# Side-chain swaps in a nanobody against a bacterial DUF255 protein

The nanobody covers a surface of a bacterial DUF255 domain-containing protein where a strand and a helix present aromatic side chains, next to loops rich in polar and charged groups. All structures here are computed models, so every effect on binding is a prediction, not a measurement.

Target sequence: MKYIVLTLLLISSLWSVELGWSDDYEASLKVAQKENKNLYILITSSTCGWCKKFKNTTLQDKEVLKMLNEKYILVHLDRDIDDFPSWMKVKSVPRHYFVTAKGKEIFTFLGYWDSLDFKSFLGDVEEKIKQDIK

Starting nanobody sequence: QVQLVESGGGSVQPGESLRLSCQASGRLSDFFDVAWYRQAPGKQRELVARILDNGMTRYGDSAWGRFTISRDNTRNTVYLQMTSLNVEDTAVYYCNGMKDNEDNPDDPAEYWGRGTQVTVSS

The predicted pose of the binder on its target:
């Protein structure tokens, strides 16, 4: 147990651990069901400069992180390494998915977005969720 | 090869309305992001409005409440409806679009139109 925790910290990026980011889509669905939350899924690749920019700028914005952590189970998947459902047609990255706890797509969009754009898009996602419930 | 063509610019008086069109020469549905930018003489190019392929929008500060962006994939056109125009809206308006790059999926392709002039004379 103790060595597993230390190994994860040495292998995983610190922001991944600190943000509570999961790399397991199926396990995250179960957590989302238990907590009655939706999922935010960021899909990247190791060679994606725009992905790195998103991680190092927008995902360092404390208000963005607060908005994400309050509403979503946070998942990061590598396009080329990790497993994800076949209905996710991921080629171009960074790709953003918002998914219900039952695995149904709410919204998806592509690209690097700065904090102002991303917050605006989070607002639109929340409006879509409200409309779909009602 | 031209991918985005603006039209609908012209001269109008303050308070009037104008509708700009950005027509894609290929399929508009291939663009995940289409935006209008503008550049007035001596100023930096600034975002006016943006629309994603899923319908999400963002407006620049100068456009909020007065301008509306919309997307019609069947006509391959993105529209900018401008109302309550004033002299400070005088600029060249550019259509910008981002496509998936199938050959380089980590580097989306960016396209710019040639621009259309909007002049609001007092």
């Amino acid at each position: 147990m103790k060595y597993i925790v230390l190994t994860l910290l040495l292998i995983s990026s610190l922001w991944s651990v600190e943000l509570g980011w999961s790399d397991d889509y199926e396990a995250s669905l179960k957590v989302a069901q238990k907590e009655n939350k939706n999922l935010y899924i960021l899909i990247t690749s190791s060679t994606c400069g725009w992905c790195k920019k998103f991680k190092n700028t927008t995902l360092q914005d404390k208000e963005v992180l607060k908005m994400l952590n309050e509403k979503y189970i946070l998942v990061h998947l590598d396009r080329d390494i990790d497993d994800f459902p076949s209905w996710m047609k991921v080629k171009s990255v960074p790709r953003h998915y918002f998914v219900t706890a039952k695995g149904k797509e709410i919204f998806t969009f592509l690209g690097y977005w700065d904090s102002l754009d991303f917050k605006s898009f989070l607002g639109d996602v929340e409006e879509k969720i409200k409309q779909d419930i009602k | 090869q031209v991918q985005l063509v603006e039209s609908g610019g012209g001269s109008v008086q303050p308070g009037e309305s104008l509708r700009l069109s950005c027509q894609a020469s290929g399929r508009l549905s291939d663009f995940f992001d289409v935006a209008w930018y503008r550049q007035a003489p001596g100023k930096q190019r600034e975002l006016v409005a943006r629309i994603l392929d899923n319908g999400m929008t963002r407006y620049g500060d100068s456009a909020w409440g007065r301008f509306t962006i919309s997307r019609d994939n069947t006509r391959n056109t993105v529209y900018l409806q401008m109302t309550s125009l004033n002299v400070e809206d005088t600029a060249v308006y550019y259509c910008n679009g981002m496509k998936d790059n199938e050959d380089n999926p980590d580097d989306p392709a960016e396209y710019w139109g040639r621009g259309t002039q909007v002049t609001v004379s007092s």

Numbering is sequential along each chain and follows no antibody scheme. All swaps are in the nanobody. Each mutant is built from and compared with the current lead, initially the starting design.

## D106H/D107Y

D106H/D107Y, in CDR3, is predicted to bind far more weakly. In the current lead, D106 hydrogen-bonds to target S45 and T47, rests against C48 and forms a salt bridge with R79, while D107 only grazes target W50. The mutant has no reliable pose. Histidine lacks the carboxylate suited to this polar site, a plausible cause, though the tyrosine may contribute.

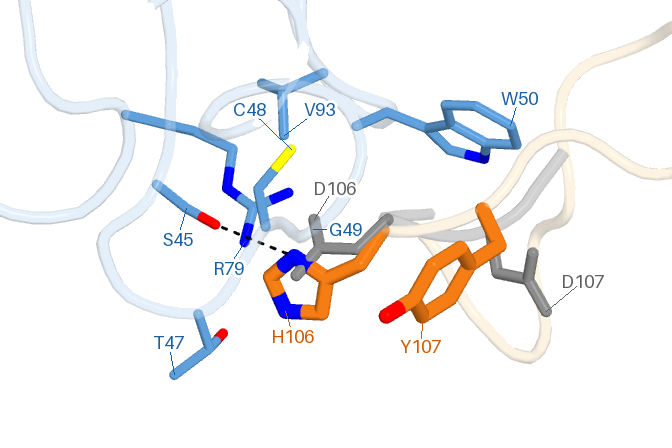
D106H/D107Y near target S45, T47, W50 and R79, with old side chains gray, new ones orange and target residues blue. In every panel, a dashed line is a polar contact in that particular model; the discussion ignores those that don't recur across predictions.

## R58M/P105K/D106T

R58M/P105K/D106T comes out far behind in the prediction. CDR2 residue R58 pairs with target D117, and CDR3 residue P105 lies against target K91 and S92 while bonding backbone to backbone with V93. No dependable pose emerges. The swaps remove the charges that pair with target D117 and R79 and put a lysine near K91, any of which could matter.

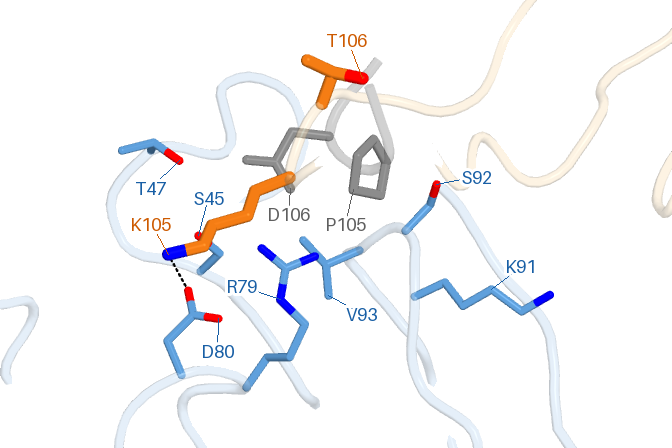
P105K and D106T beside target T47, R79, K91 and S92.

## T57A/D107E

T57A/D107E underperforms in silico. T57, in CDR2, only brushes target S120, F121 and D124, and D107 is similarly peripheral at W50. The mutant's placement is uncertain, and such light contacts do not explain the decline.

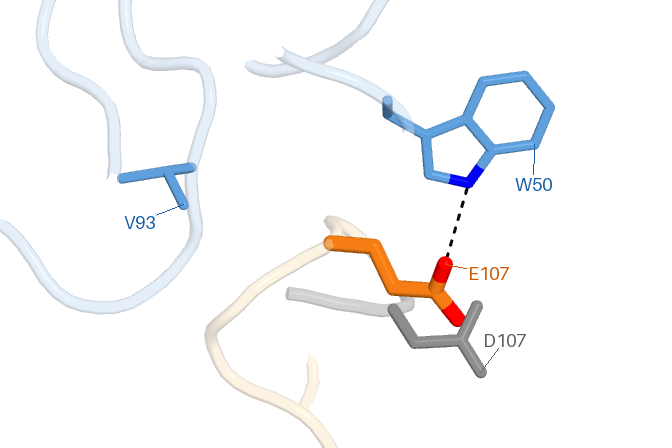
D107E near target W50 and V93.

## N54P/N101T/D106E

N54P/N101T/D106E is predicted to be very harmful. N54, in CDR2, touches target F107 and hydrogen-bonds to the T108 backbone, whereas N101, in CDR3, has no stable partner. The mutant cannot be placed with confidence. Glutamate keeps the charge at 106, but its extra methylene may overshoot the site formed by target S45, T47 and R79.

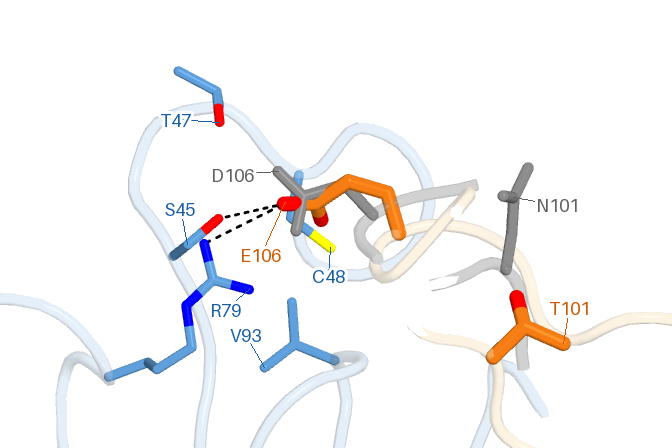
N101T and D106E with target S45, T47, C48 and R79.

## R50L/P105R

R50L/P105R comes out behind in the prediction. CDR2 residue R50 lies against target W113, an aromatic ring well suited to a guanidinium group. Leucine gives up that chemistry, and arginine at 105 brings positive charge toward target K91. Without a trustworthy pose, both explanations remain tentative.

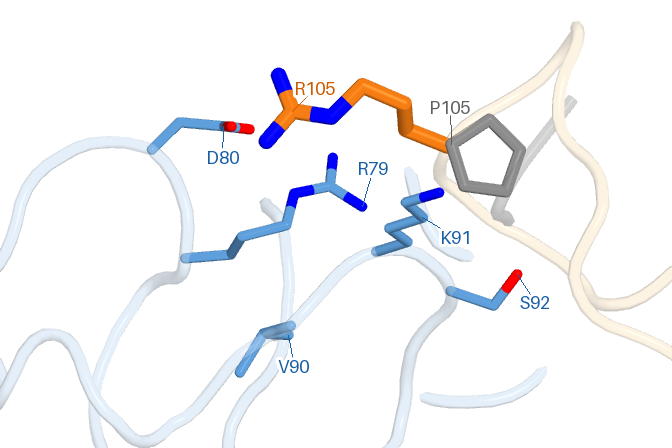
P105R near target R79, K91 and S92.

## R58H/D100Y/P105I

R58H/D100Y/P105I is predicted to bind more weakly. The swaps replace the arginine that pairs with target D117, the CDR3 aspartate that hydrogen-bonds to S92, and the proline beside K91. The model settles on no clear pose, so the cost cannot be assigned, although larger side chains at 100 and 105 could crowd the target loop.

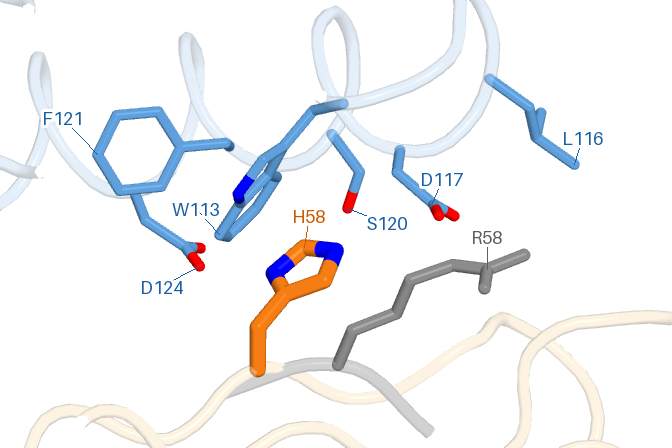
R58H near target L116, D117 and S120.

## L52W/M56L/D100S

L52W/M56L/D100S underperforms badly in silico. In CDR2, L52 nestles among target F109, W113 and F121, and M56 meets F107, F109, F121 and D124. No reliable pose results. Tryptophan may be too large for this aromatic cluster, but its effect is not separated from the leucine at 56 or the shortening of D100, the partner of target S92.

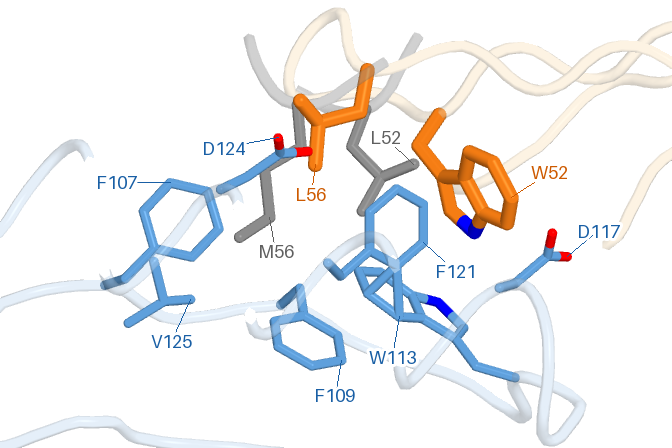
L52W and M56L among target F107, F109, W113 and F121.

## N54P/M56L

N54P/M56L comes out far ahead in the prediction and becomes the current lead. P54 stays against target F107 but gives up the hydrogen bond to the T108 backbone. L56 keeps the methionine's contacts and also reaches target V125, while the neighboring T57 gains a hydrogen bond to D124.

A rigid proline and a branched leucine may seat CDR2 more snugly on this largely nonpolar patch, though neither can be credited alone. Each appeared in an earlier, much poorer mutant, which suggests that their companions were responsible there or that the two work as a pair.

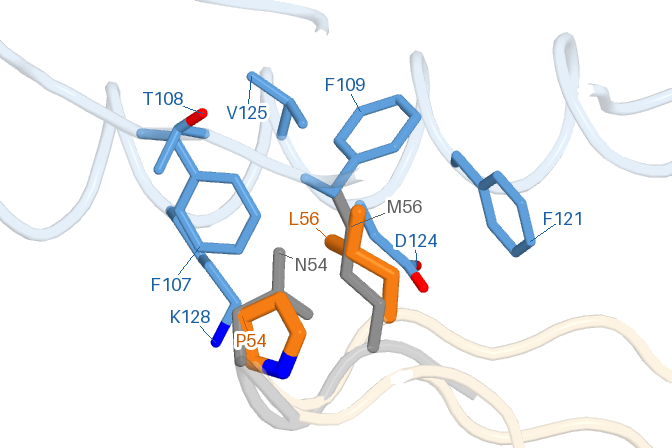
N54P and M56L beside target F107, T108, F121 and V125.

## D100K/P105A

D100K/P105A is predicted to be harmless, with no clear gain, and is not carried forward. K100 loses the hydrogen bond to target S92 and approaches the like charge of R95, yet lies along S92 and keeps the contact with L110. A105 retains target K91 but not S92. Neither aspartate nor proline appears essential here.

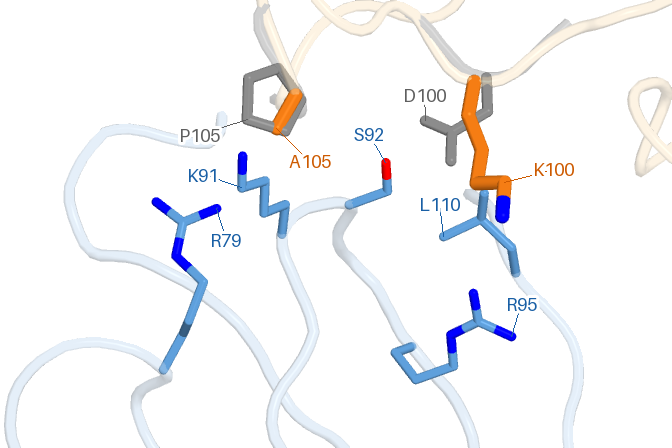
D100K and P105A near target K91, S92, R95 and L110.

## L52F/E102Y

L52F/E102Y is predicted to bind much more weakly and yields no dependable pose. E102, in CDR3, has no persistent target contact in the current lead, so suspicion falls mainly on position 52. A rigid phenyl ring may fit poorly where leucine sits among target F109, W113 and F121.

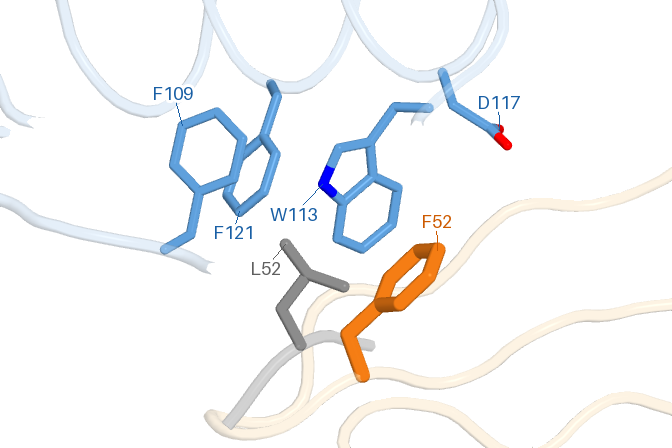
L52F among target F109, W113 and F121.

## L52R/P105G

L52R/P105G is predicted to be strongly harmful. R52 hydrogen-bonds to the target T108 backbone and keeps F109, but leaves W113 and F121. G105 only skims target S92. L56 loses target V125, and T57 loses its backbone bonds to S120 and D124. New CDR3 interactions, including a salt bridge from D100 to target R95, do not compensate. The charged side chain probably unseats CDR2 from the helix, though glycine may also loosen CDR3.

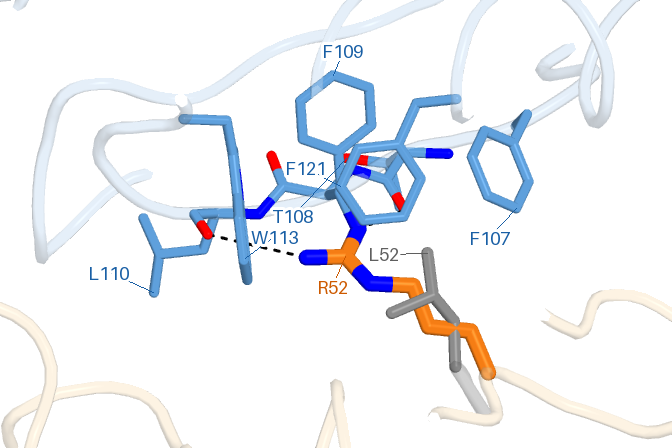
L52R near target T108, F109, W113 and F121, with the old binder superposed on the new pose.

## L52W/P108K

L52W/P108K falls far behind in the prediction. W52 keeps the leucine's aromatic partners and adds target F107. In CDR3, P108 merely grazes target W50, whereas K108 lies against L110. Elsewhere, F32 leaves target W113 and meets R95, R50 loses its salt bridge with D117, and T57 loses its backbone bond to S120. The indole may wedge the surfaces apart, consistent with the other enlargements at 52, although the lysine could share the blame.

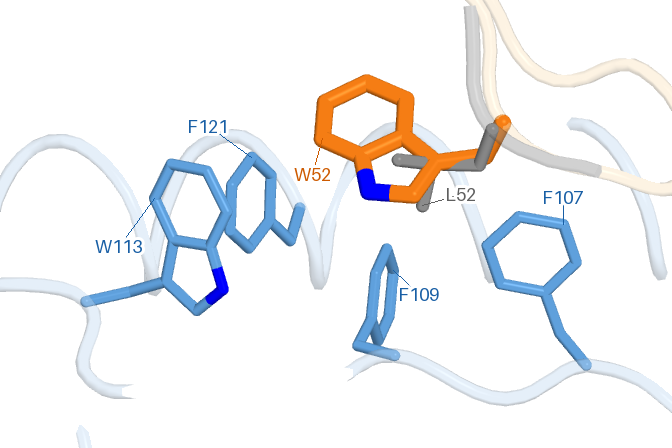
L52W among target F107, F109, W113 and F121, with the old binder overlaid on the new pose.

## P54N/L56F

P54N/L56F underperforms by a wide margin in silico. N54 recovers its hydrogen bond to the target T108 backbone but loses contact with F107. F56 touches the same residues as leucine, yet T57 no longer hydrogen-bonds to target D124. Close nonpolar fit in this loop seems to matter more than the bond to T108.

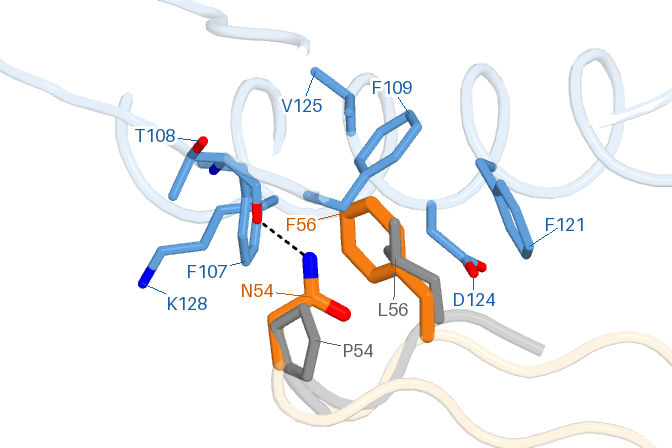
P54N and L56F beside target F107, T108, F121 and D124.

## F32R/R50G/G55S

F32R/R50G/G55S is predicted to bind far more weakly, and the pose shifts. F32, in CDR1, covers target L110 and W113, whereas R32 sits near the like charge of R95. G50 gives up both target W113 and the D117 salt bridge. CDR2 position 55 trades a glancing contact with target D124 for one with K128. D33 also leaves target W113, and L56 leaves F109. Uncovering these aromatic rings likely outweighs the new contacts made elsewhere.

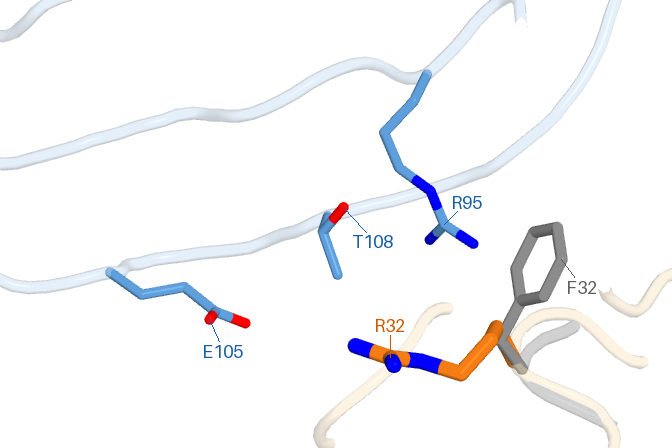
F32R near target R95, E105 and T108, with the old binder aligned onto the new pose.

## D33A/D100E/E102D

D33A/D100E/E102D outperforms the current lead in silico and replaces it. A33, in CDR1, keeps the contact with target W113 without holding a carboxylate against the ring. The longer E100 preserves the S92 hydrogen bond and L110 contact while fitting more closely against S92. D102 forms a salt bridge with target K91, where E102 had no lasting partner. Each change is chemically reasonable, but their contributions are not separated.

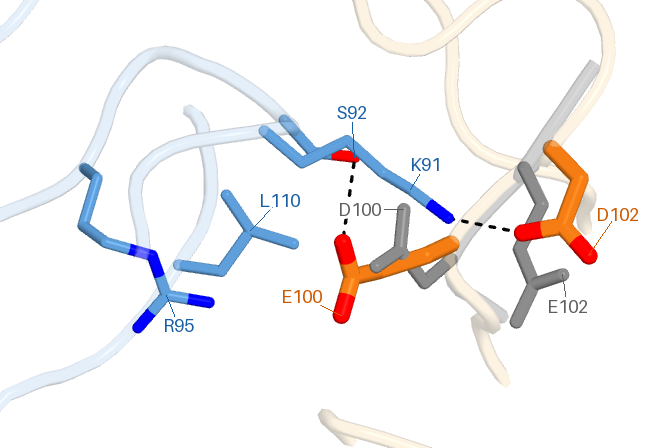
D100E and E102D near target K91, S92, R95 and L110.

## R58Y/D107V

R58Y/D107V comes out about level in the prediction, and the current lead stands. Y58 covers target L116, D117 and S120 as arginine does, without the salt bridge. V107 loses the hydrogen bond that D107 makes to target W50 in this lead, and P105 loses a backbone bond to S92. These polar links appear dispensable, perhaps because tyrosine still covers the helix.

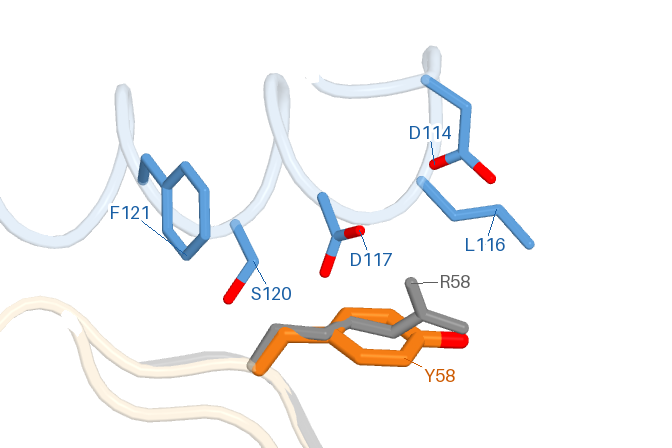
R58Y beside target L116, D117 and S120.

## A33N/P54V/R58N

A33N/P54V/R58N is predicted to be very harmful. N33 still meets target W113, and V54 still meets F107. The short N58 hydrogen-bonds to target D117 and touches F121, but loses L116, S120 and the salt bridge. F32 also leaves target W113, L56 leaves V125, and T57 loses its hydrogen bond to D124. Reduced helix coverage, a more flexible CDR2 and a polar group beside W113 could all contribute.

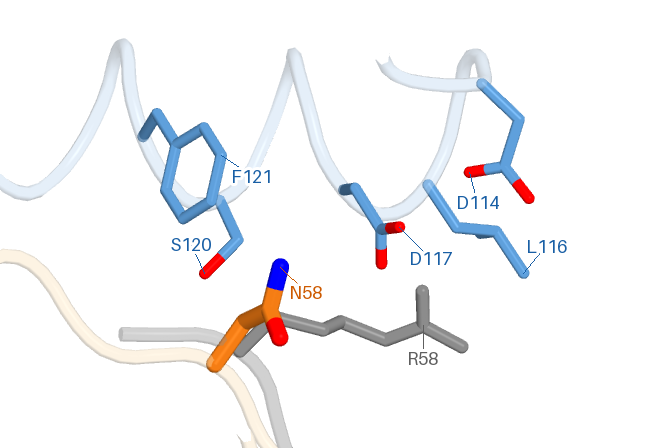
R58N beside target L116, D117, S120 and F121.

## The resulting design

The best design overall carries D33A/N54P/M56L/D100E/E102D. It comes out far ahead of the starting nanobody in the prediction, with a confidently modeled interface.

Final nanobody sequence: QVQLVESGGGSVQPGESLRLSCQASGRLSDFFAVAWYRQAPGKQRELVARILDPGLTRYGDSAWGRFTISRDNTRNTVYLQMTSLNVEDTAVYYCNGMKENDDNPDDPAEYWGRGTQVTVSS

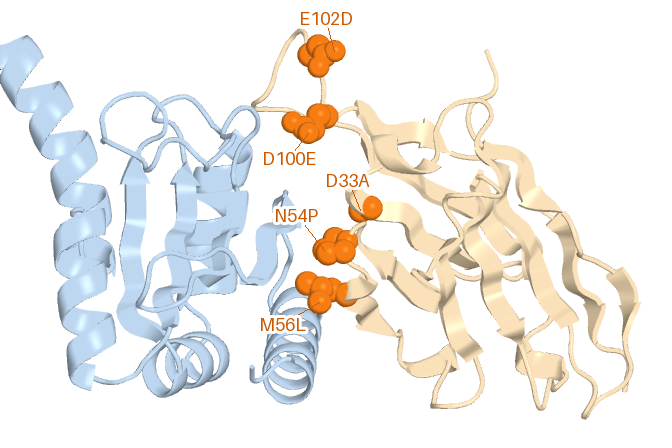
The final complex, with the target pale blue, the nanobody pale orange and side chains that differ from the start as orange spheres.

## What the target wants from a binder

The predictions favor compact, nonpolar side chains over target F107, F109, W113, F121 and V125. Nanobody L52, P54 and L56 supply these, and T57 hydrogen-bonds to the helix at S120 and D124. F32, A33 and R50 cover target W113, with R50 also pairing with D117. Position 58 appears to need a side chain large enough to span target L116, D117 and S120, such as arginine or tyrosine.

On the target loops, the models favor acidic CDR3 residues: D106 at S45, T47 and R79, D102 at K91, and E100 at S92. Positions 100, 105 and 107 tolerate some variation.

The changes to avoid are bulk or charge at 52, any replacement of D106, and swaps that uncover target W113 or pull T57 from the helix. Because the swaps were always made in combination, these preferences are inferences from the pattern across mutants.